Mutations in a nanobody designed against thiamine-phosphate synthase

The target is thiamine-phosphate synthase from Geobacillus thermodenitrificans.

Target sequence: MARITSEEMKERLAVYFIMGSQNSERPAEDVLKEALDGGVTLFQFREKGSAALEGEEKEALARQLQRLCRTYGVPFIVNDDVELAIAIDADGVHVGQDDEDARRVREKIGDKILGVSAHNVEEARAAIEAGADYIGVGPIYPTRSKDDANEAQGPGILRHLREQGITIPIVAIGGITADNTRAVIEAGADGVSVISAIASAPEPKAAAAALATAVREANLR

Starting nanobody, numbered sequentially along the chain: QVQLQESGGGLVQAGGSLRVSCAASGRPSFALTSAWFRQAPGKEREFLAAMSLLGRTQYGDSVRGRFTISRDYAKNSVDLQLDGLRPEDTAVYYCAARNFFSSDTSPESFDYWGQGTQVTVSS

Predicted starting complex, target first:
Amino acid sequence: MARITSEEMKERLAVYFIMGSQNSERPAEDVLKEALDGGVTLFQFREKGSAALEGEEKEALARQLQRLCRTYGVPFIVNDDVELAIAIDADGVHVGQDDEDARRVREKIGDKILGVSAHNVEEARAAIEAGADYIGVGPIYPTRSKDDANEAQGPGILRHLREQGITIPIVAIGGITADNTRAVIEAGADGVSVISAIASAPEPKAAAAALATAVREANLR
Amino acid sequence: QVQLQESGGGLVQAGGSLRVSCAASGRPSFALTSAWFRQAPGKEREFLAAMSLLGRTQYGDSVRGRFTISRDYAKNSVDLQLDGLRPEDTAVYYCAARNFFSSDTSPESFDYWGQGTQVTVSS
Repeated sequence: MARITSEEMKERLAVYFIMGSQNSERPAEDVLKEALDGGVTLFQFREKGSAALEGEEKEALARQLQRLCRTYGVPFIVNDDVELAIAIDADGVHVGQDDEDARRVREKIGDKILGVSAHNVEEARAAIEAGADYIGVGPIYPTRSKDDANEAQGPGILRHLREQGITIPIVAIGGITADNTRAVIEAGADGVSVISAIASAPEPKAAAAALATAVREANLR
Repeated sequence: QVQLQESGGGLVQAGGSLRVSCAASGRPSFALTSAWFRQAPGKEREFLAAMSLLGRTQYGDSVRGRFTISRDYAKNSVDLQLDGLRPEDTAVYYCAARNFFSSDTSPESFDYWGQGTQVTVSS
């Protein structure tokens, strides 16, 4: 399988849902099914938190959610855990600056999707050189969805990256809602990534649909 | 579970215009890549146009500049405006959809299909 094109990557980033077992009191599979019905275009399995699953239980949950994503044709991305991604034949991996080196990850996963967190121009350029297919930029707005979240940067970081010639697909994350999505897309992101805006929503299907609508409307400019 | 239903076909004089619509149920139309095809008697299905979630459009060479694909969010539909119609445009027009974006325009790359609507262009 060839590497994903930038054009397809941008479409996949539109509504990028991130979740693990600790992000909702409901079963993760039920939440994910509702979110997929609402129009999620990419899913990241991120299993973190004080009661996060490990070992065989983590792998079992990953495989369960992967099968569900496959029935919707939505790529399944594993956060951080490159060995798990390889073991279950995931569609890709996302790594941050404190994780395994992106160049090595690219070598290990071949043509699969590689996402890299980047907080500035230097990190974005390094991610491109390492062979990333997209970068994640955030937190854009204040958020409590990640215990390890950095200080919010505002949408200006997205404009800055584009002004500096960064053309790789960008997904924005951190405190994003349907109401602030337009500002994020207009600043230069290709899509939005959320955890609690969908996972903790009273109606995950409707929450996903609202995000998808907001992304599309912002792109009609 | 996704169901597609075309409407808006009919008889029109050459040079005229017609709008065909594709209503989706089971999932929002903006969660799908939607496309239009046509099939004239004795011919293979021909790709006409596609639209992605982000509003990216792709057109077949034979209809570029005459046909316009658009989305109607109130009706949850994807429409094809047919302008400058010619007798050669007479065909059954089909709506199709799939879960992902691709530049592949082959009919086999689409998962869901409508039943078709007849467009007849008189000379």

Every binding outcome is a prediction drawn from a modeled interface, and neither structures nor affinities are measured.

Per the model, F30Y/F100I probably does not alter affinity for the target. In the binder's CDR1, F30 rests on target A209 and A212, whereas Y30 lies against A212 and R216 and hydrogen-bonds to the G38 backbone. In CDR3, F100 packs against target R12, while I100 only grazes E8 and R12. A gain and a loss may cancel, and the starting design remains the running best.

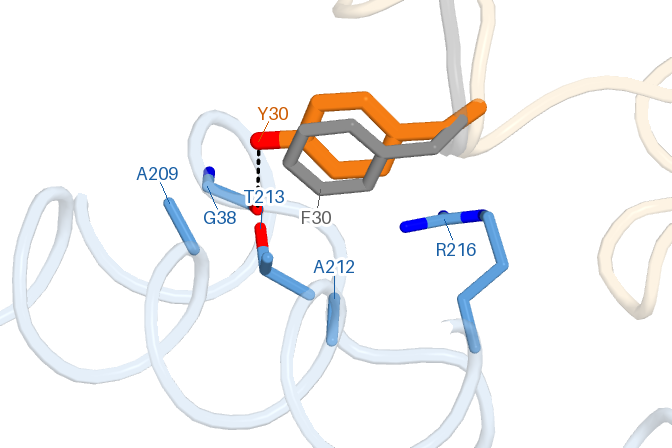
F30Y is shown with target G38, A209, A212 and R216, with the old side chain gray, the new one orange and target residues blue. The close-ups each come from a single predicted structure, whose polar contacts are dashed; the text goes by what most predictions agree on, which may be fewer bonds.

For R56N/F100H, the prediction is a setback. The mutant replaces CDR2 residue R56, which lies against target E7, along with binder F100 beside target R12. It has no reliable modeled pose, but losing a positive charge near a glutamate is a plausible cost.

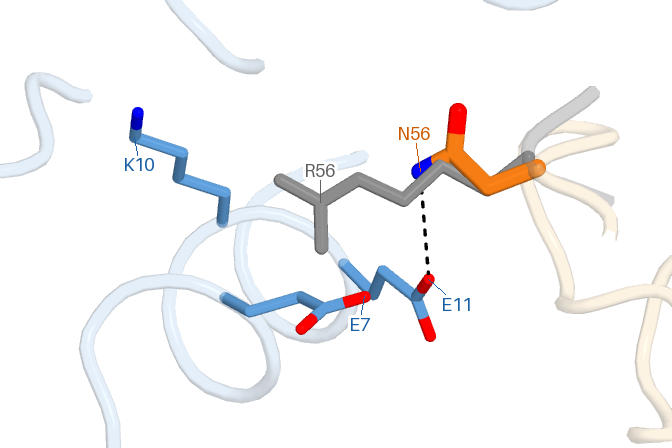
R56N is shown with target E7, K10 and E11.

The predicted affinity conferred by P28L/L54F trails that of the running best. Binder P28 in CDR1 skims target D37 and G38, and L54 in CDR2 rests against target E11. Both replacements are larger, but the mutant's placement is too uncertain to show whether crowding is responsible.

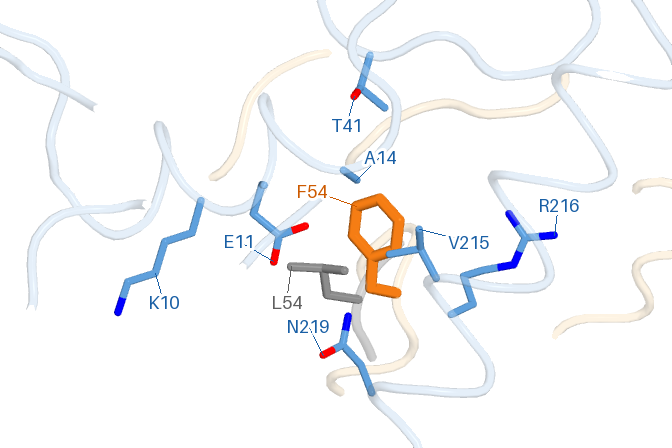
L54F is shown with target K10, E11, A14 and R216.

Swapping in L53I/F101Y is expected to weaken binding. Binder L53 in CDR2 contacts target A14, and F101 in CDR3 lies across the helical target residues E7, E8 and E11. Both mutations are conservative, and with no dependable pose the loss is unexplained.

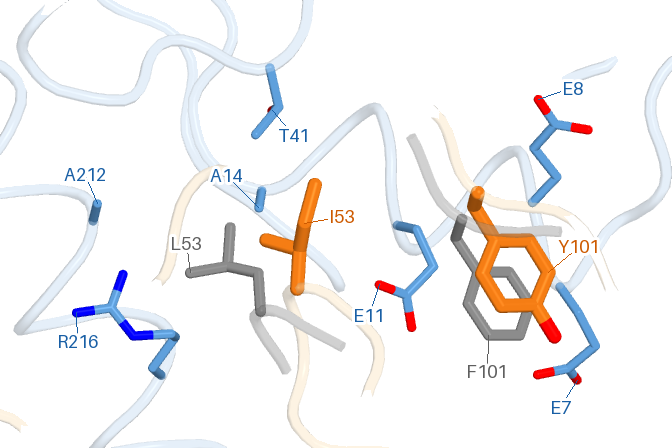
L53I/F101Y is shown with target E7, E8, E11 and A14.

With F30S/N99L, the binder likely ranks below the running best in predicted affinity. Serine removes the ring that covers target A209 and A212, and leucine replaces a polar CDR3 side chain beside target Y72 and G73. Either could matter, as the new contacts cannot be assigned.

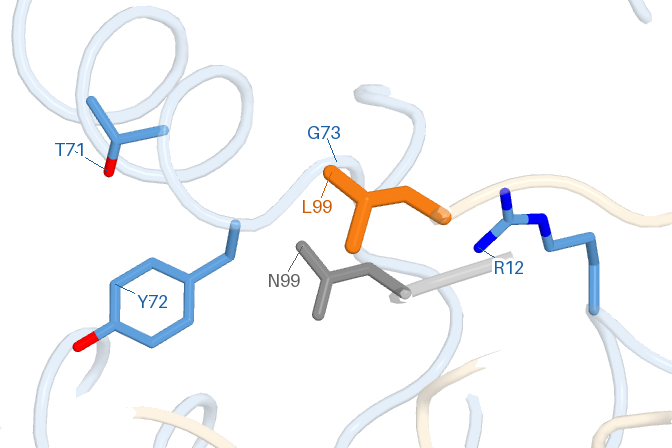
N99L is shown with target R12, Y72 and G73.

Per the model, S52K/R56K probably lowers affinity for the target. In CDR2, S52 hydrogen-bonds to target E11 and R56 contacts target E7. Lysines complement these glutamates in charge, yet no convincing pose emerges. Position 52 may need a short hydrogen-bonding side chain more than a positive charge.

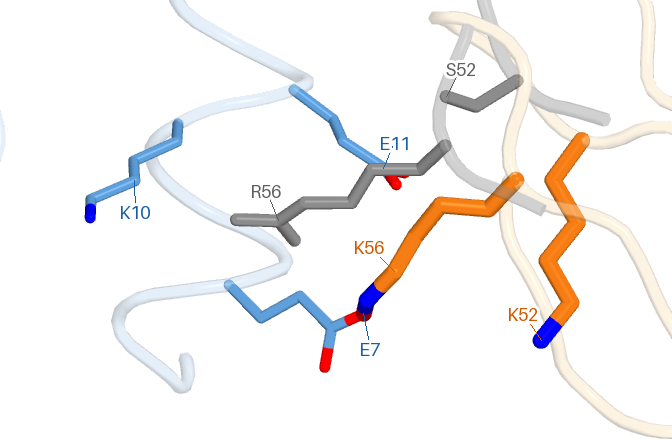
S52K/R56K is shown with target E7, K10 and E11.

For S52Y/R56P, the computed result is a setback. Tyrosine puts the hydroxyl that serves target E11 on a long, bulky ring, while proline removes the charge near target E7 and constrains the CDR2 backbone. These are only possible costs, since the pose is unresolved.

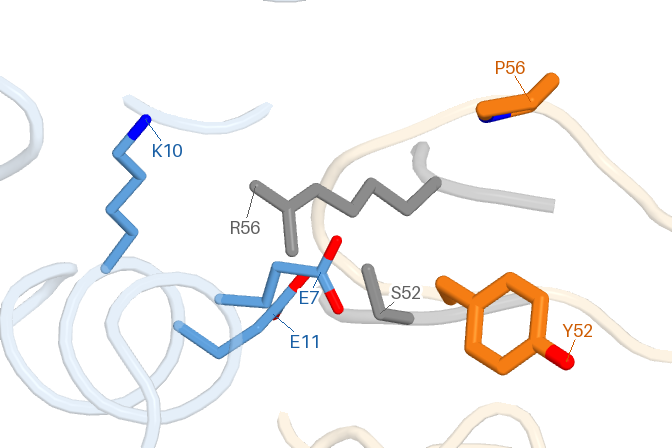
S52Y/R56P is shown with target E7, K10 and E11.

The predicted affinity conferred by P28S/F100E far exceeds that of the running best. Where binder P28 hardly reaches the target, S28 packs against target G38 and forms a backbone-to-backbone hydrogen bond with D37. Unlike proline, serine has a free backbone NH and leaves the loop flexible, which may permit this fit. Binder E100 only brushes target R12, despite their opposite charges. Elsewhere, binder F30 gains target A14 and T41, and binder L53 gains target E11. Neither mutation can be credited alone, and both are carried forward.

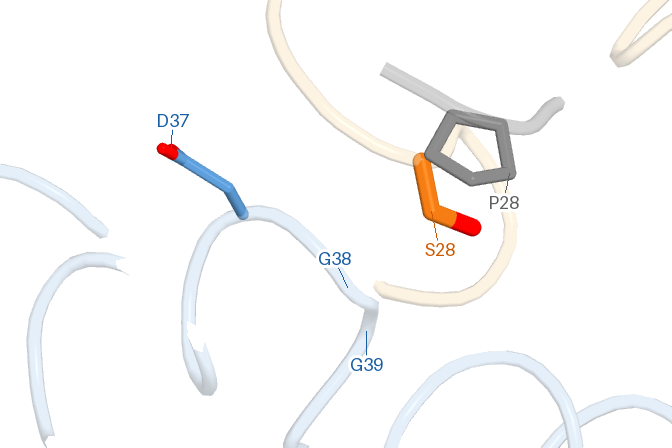
P28S is shown with target D37, G38 and G39.

Swapping in L53F/F101Y is expected to strengthen binding. Binder F53 keeps leucine's packing against target E11 and T41 and adds R12, while its backbone retains a hydrogen bond to E11 and loses that to R216. Binder Y101 stays on the glutamate patch and adds a hydrogen bond to target E7, and the binder's L54 backbone now bonds to target E11. Both mutations are kept. F101Y also appears in the weaker L53I mutant, so the difference may lie at position 53 or in the changed background.

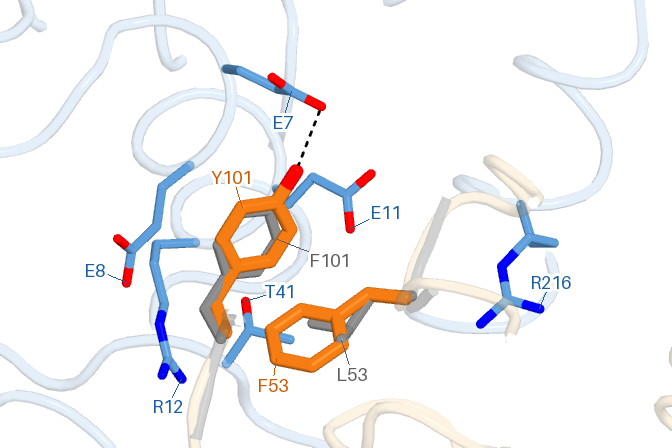
L53F/F101Y is shown with target E7, E11, R12 and T41.

With F53G/L54N, the binder likely ranks far below the running best in predicted affinity. Binder F53 and L54 both hold target E11 through packing and backbone hydrogen bonds. The mutant cannot be placed with confidence, but removing this much hydrophobic bulk may loosen CDR2.

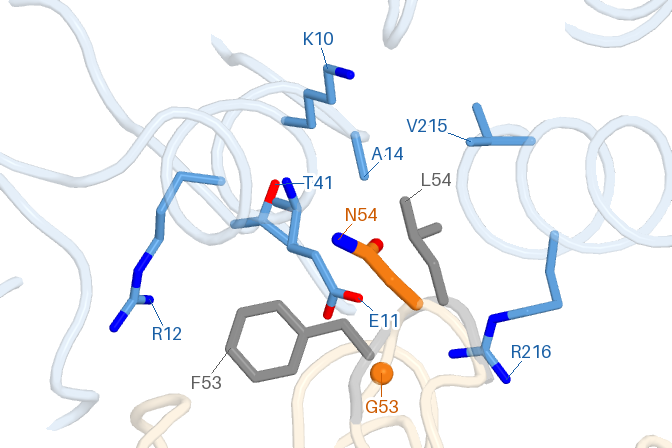
F53G/L54N is laid onto the earlier design's pose beside target E11, R12 and T41.

Per the model, F30Y/S52Y probably lowers affinity sharply. Binder F30 spans target A14, G39, T41, A212 and R216, of which Y30 retains only G39. Binder Y52 loses serine's hydrogen bond to target E11. Although binder F53 gains target A14 and R216, CDR1 loses its contacts with target D37 and a hydrogen bond to Y72. The earlier neutral mutant containing F30Y casts suspicion on S52Y, but the backgrounds differ.

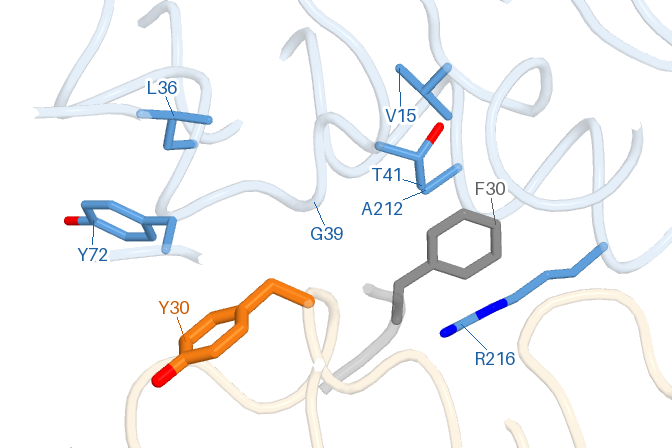
F30Y is shown with target G39, T41, A212 and R216.

For S28I/S52T, the prediction is an improvement. Binder T52 preserves the hydrogen bond to target E11 and adds packing against it, plausibly through its extra methyl group. Binder I28 makes no lasting contact, so the backbone bond to target D37 appears dispensable. Binder R27 also loses target D37 and its bond to Y72. Meanwhile, binder F30 gains target G38 and A209 and cedes A14 to binder F53. Both mutations enter the running best, with their separate contributions unknown.

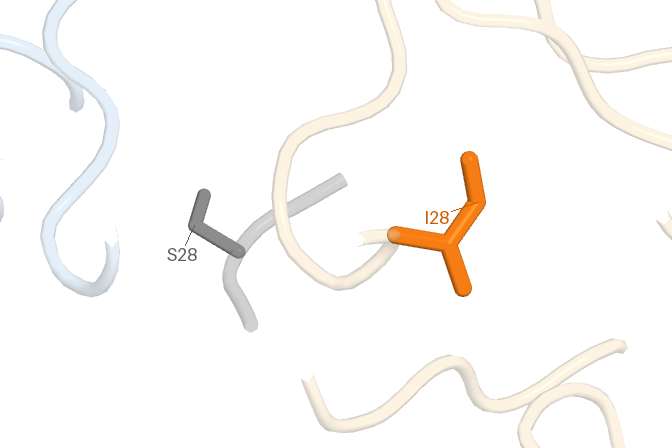
S28I is shown with the old binder laid onto the new pose and no target residue near enough to draw.

The predicted affinity conferred by N99W/E100F falls far short of that of the running best. Binder N99 hydrogen-bonds through its backbone to target R12 and also bonds to the target Y72 backbone, whereas W99 merely packs against Y72 and G73. Binder F100 regains target R12 and binder R27 forms a salt bridge with target D37, though close to the like-charged K33. Binder F30 loses target G38, A209 and R216. The lost bonds and packing seem to outweigh the new contacts.

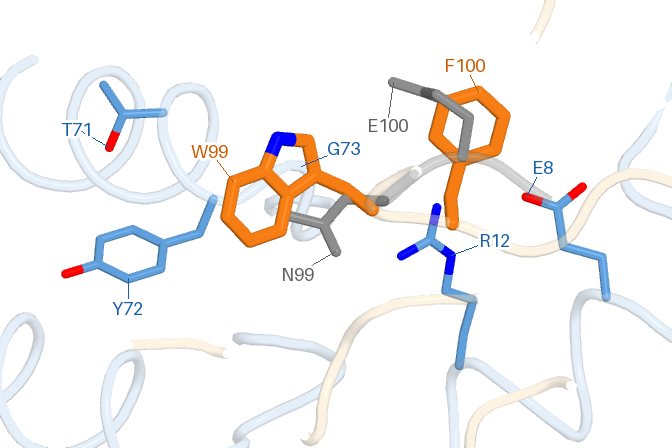
N99W/E100F is shown with target R12, Y72 and G73.

Swapping in L32P/T52G is expected to leave a much weaker binder. L32 in CDR1 only skims target E11 and R12, but proline could distort its loop. Glycine removes the side chain with which binder T52 engages target E11. No trustworthy pose is available to distinguish these effects.

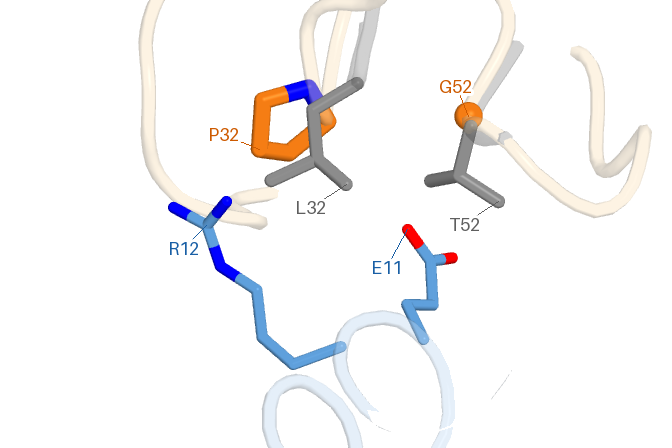
L32P/T52G is shown with target E11 and R12.

With R56P/N99Y, the binder likely ranks far below the running best in predicted affinity. Binder R56 forms a salt bridge with target E7, whereas P56 has no stable contact. Binder Y99 keeps the backbone bond to target R12 but trades the Y72 hydrogen bond for packing against Y72 and G73. The pose shifts, and binder F30 leaves target A209 and A212. New contacts with target T71 and V215 apparently fail to compensate.

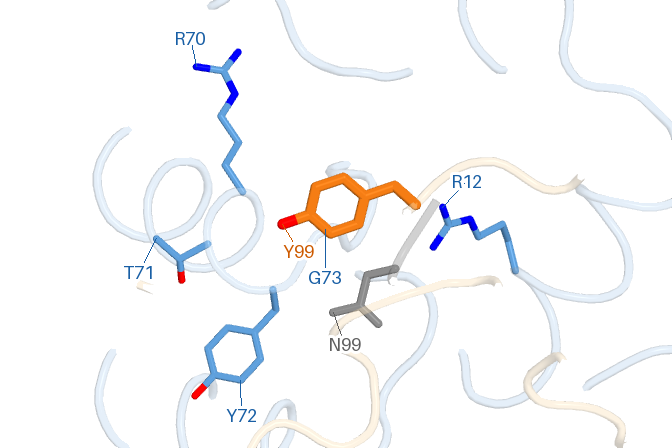
N99Y is shown with target R12, T71, Y72 and G73.

Per the model, R27L/N99V probably lowers affinity for the target. Binder R27 packs against target Y72, whereas L27 bonds to it through the binder backbone. Binder V99 keeps the backbone bond to target R12 and touches G73, but its nonpolar side chain cannot replace asparagine's bond to Y72. Binder F30 also loses target G38, A209 and A212, which may add to the cost.

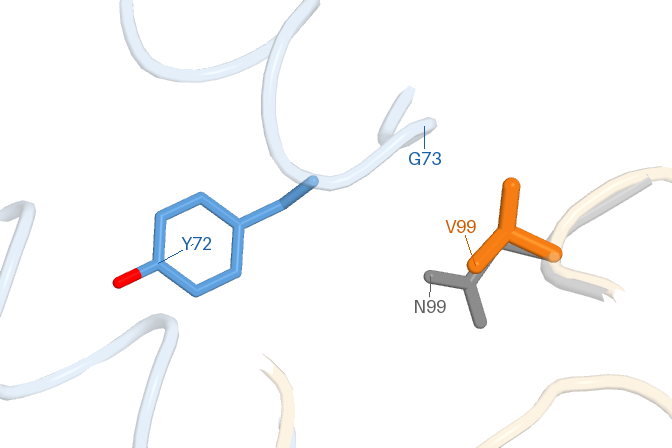
N99V is shown with target Y72 and G73.

The best design overall carries P28I/S52T/L53F/F100E/F101Y. It is predicted to bind far better than the starting design, with moderate confidence in the modeled interface.

Final sequence: QVQLQESGGGLVQAGGSLRVSCAASGRISFALTSAWFRQAPGKEREFLAAMTFLGRTQYGDSVRGRFTISRDYAKNSVDLQLDGLRPEDTAVYYCAARNEYSSDTSPESFDYWGQGTQVTVSS

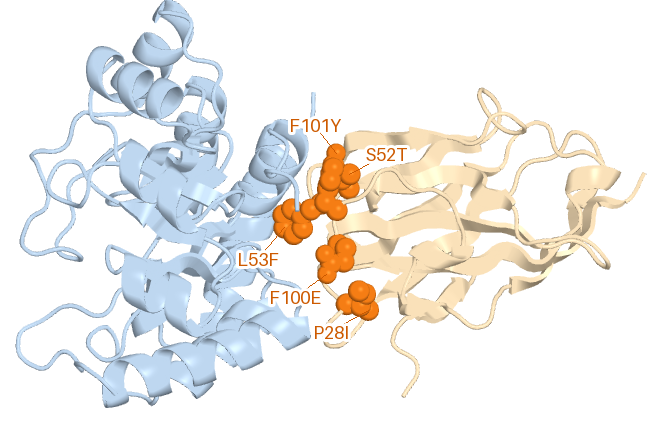
The final complex shows the target in pale blue, the binder in pale orange and the side chains that differ from the start as orange spheres.

The predictions favor a binder that grips the target's acidic E7, E8 and E11 patch. This calls for a small hydroxyl side chain at binder position 52, hydrophobic residues such as F53 and L54, arginine at 56 to pair with target E7, and an aromatic ring at 101. They also favor phenylalanine at binder position 30, spanning the target's G38–G39 loop and the helix bearing A209, A212 and R216, and asparagine at 99 to bond with the target Y72 backbone. Binder positions 28 and 100 need little direct contact. The mutations to avoid are long or bulky residues or glycine at 52, loss of bulk at 53 and 54, replacement of R56, and hydrophobic or aromatic residues at 99. Because every mutation is tested with a partner, these preferences remain inferences.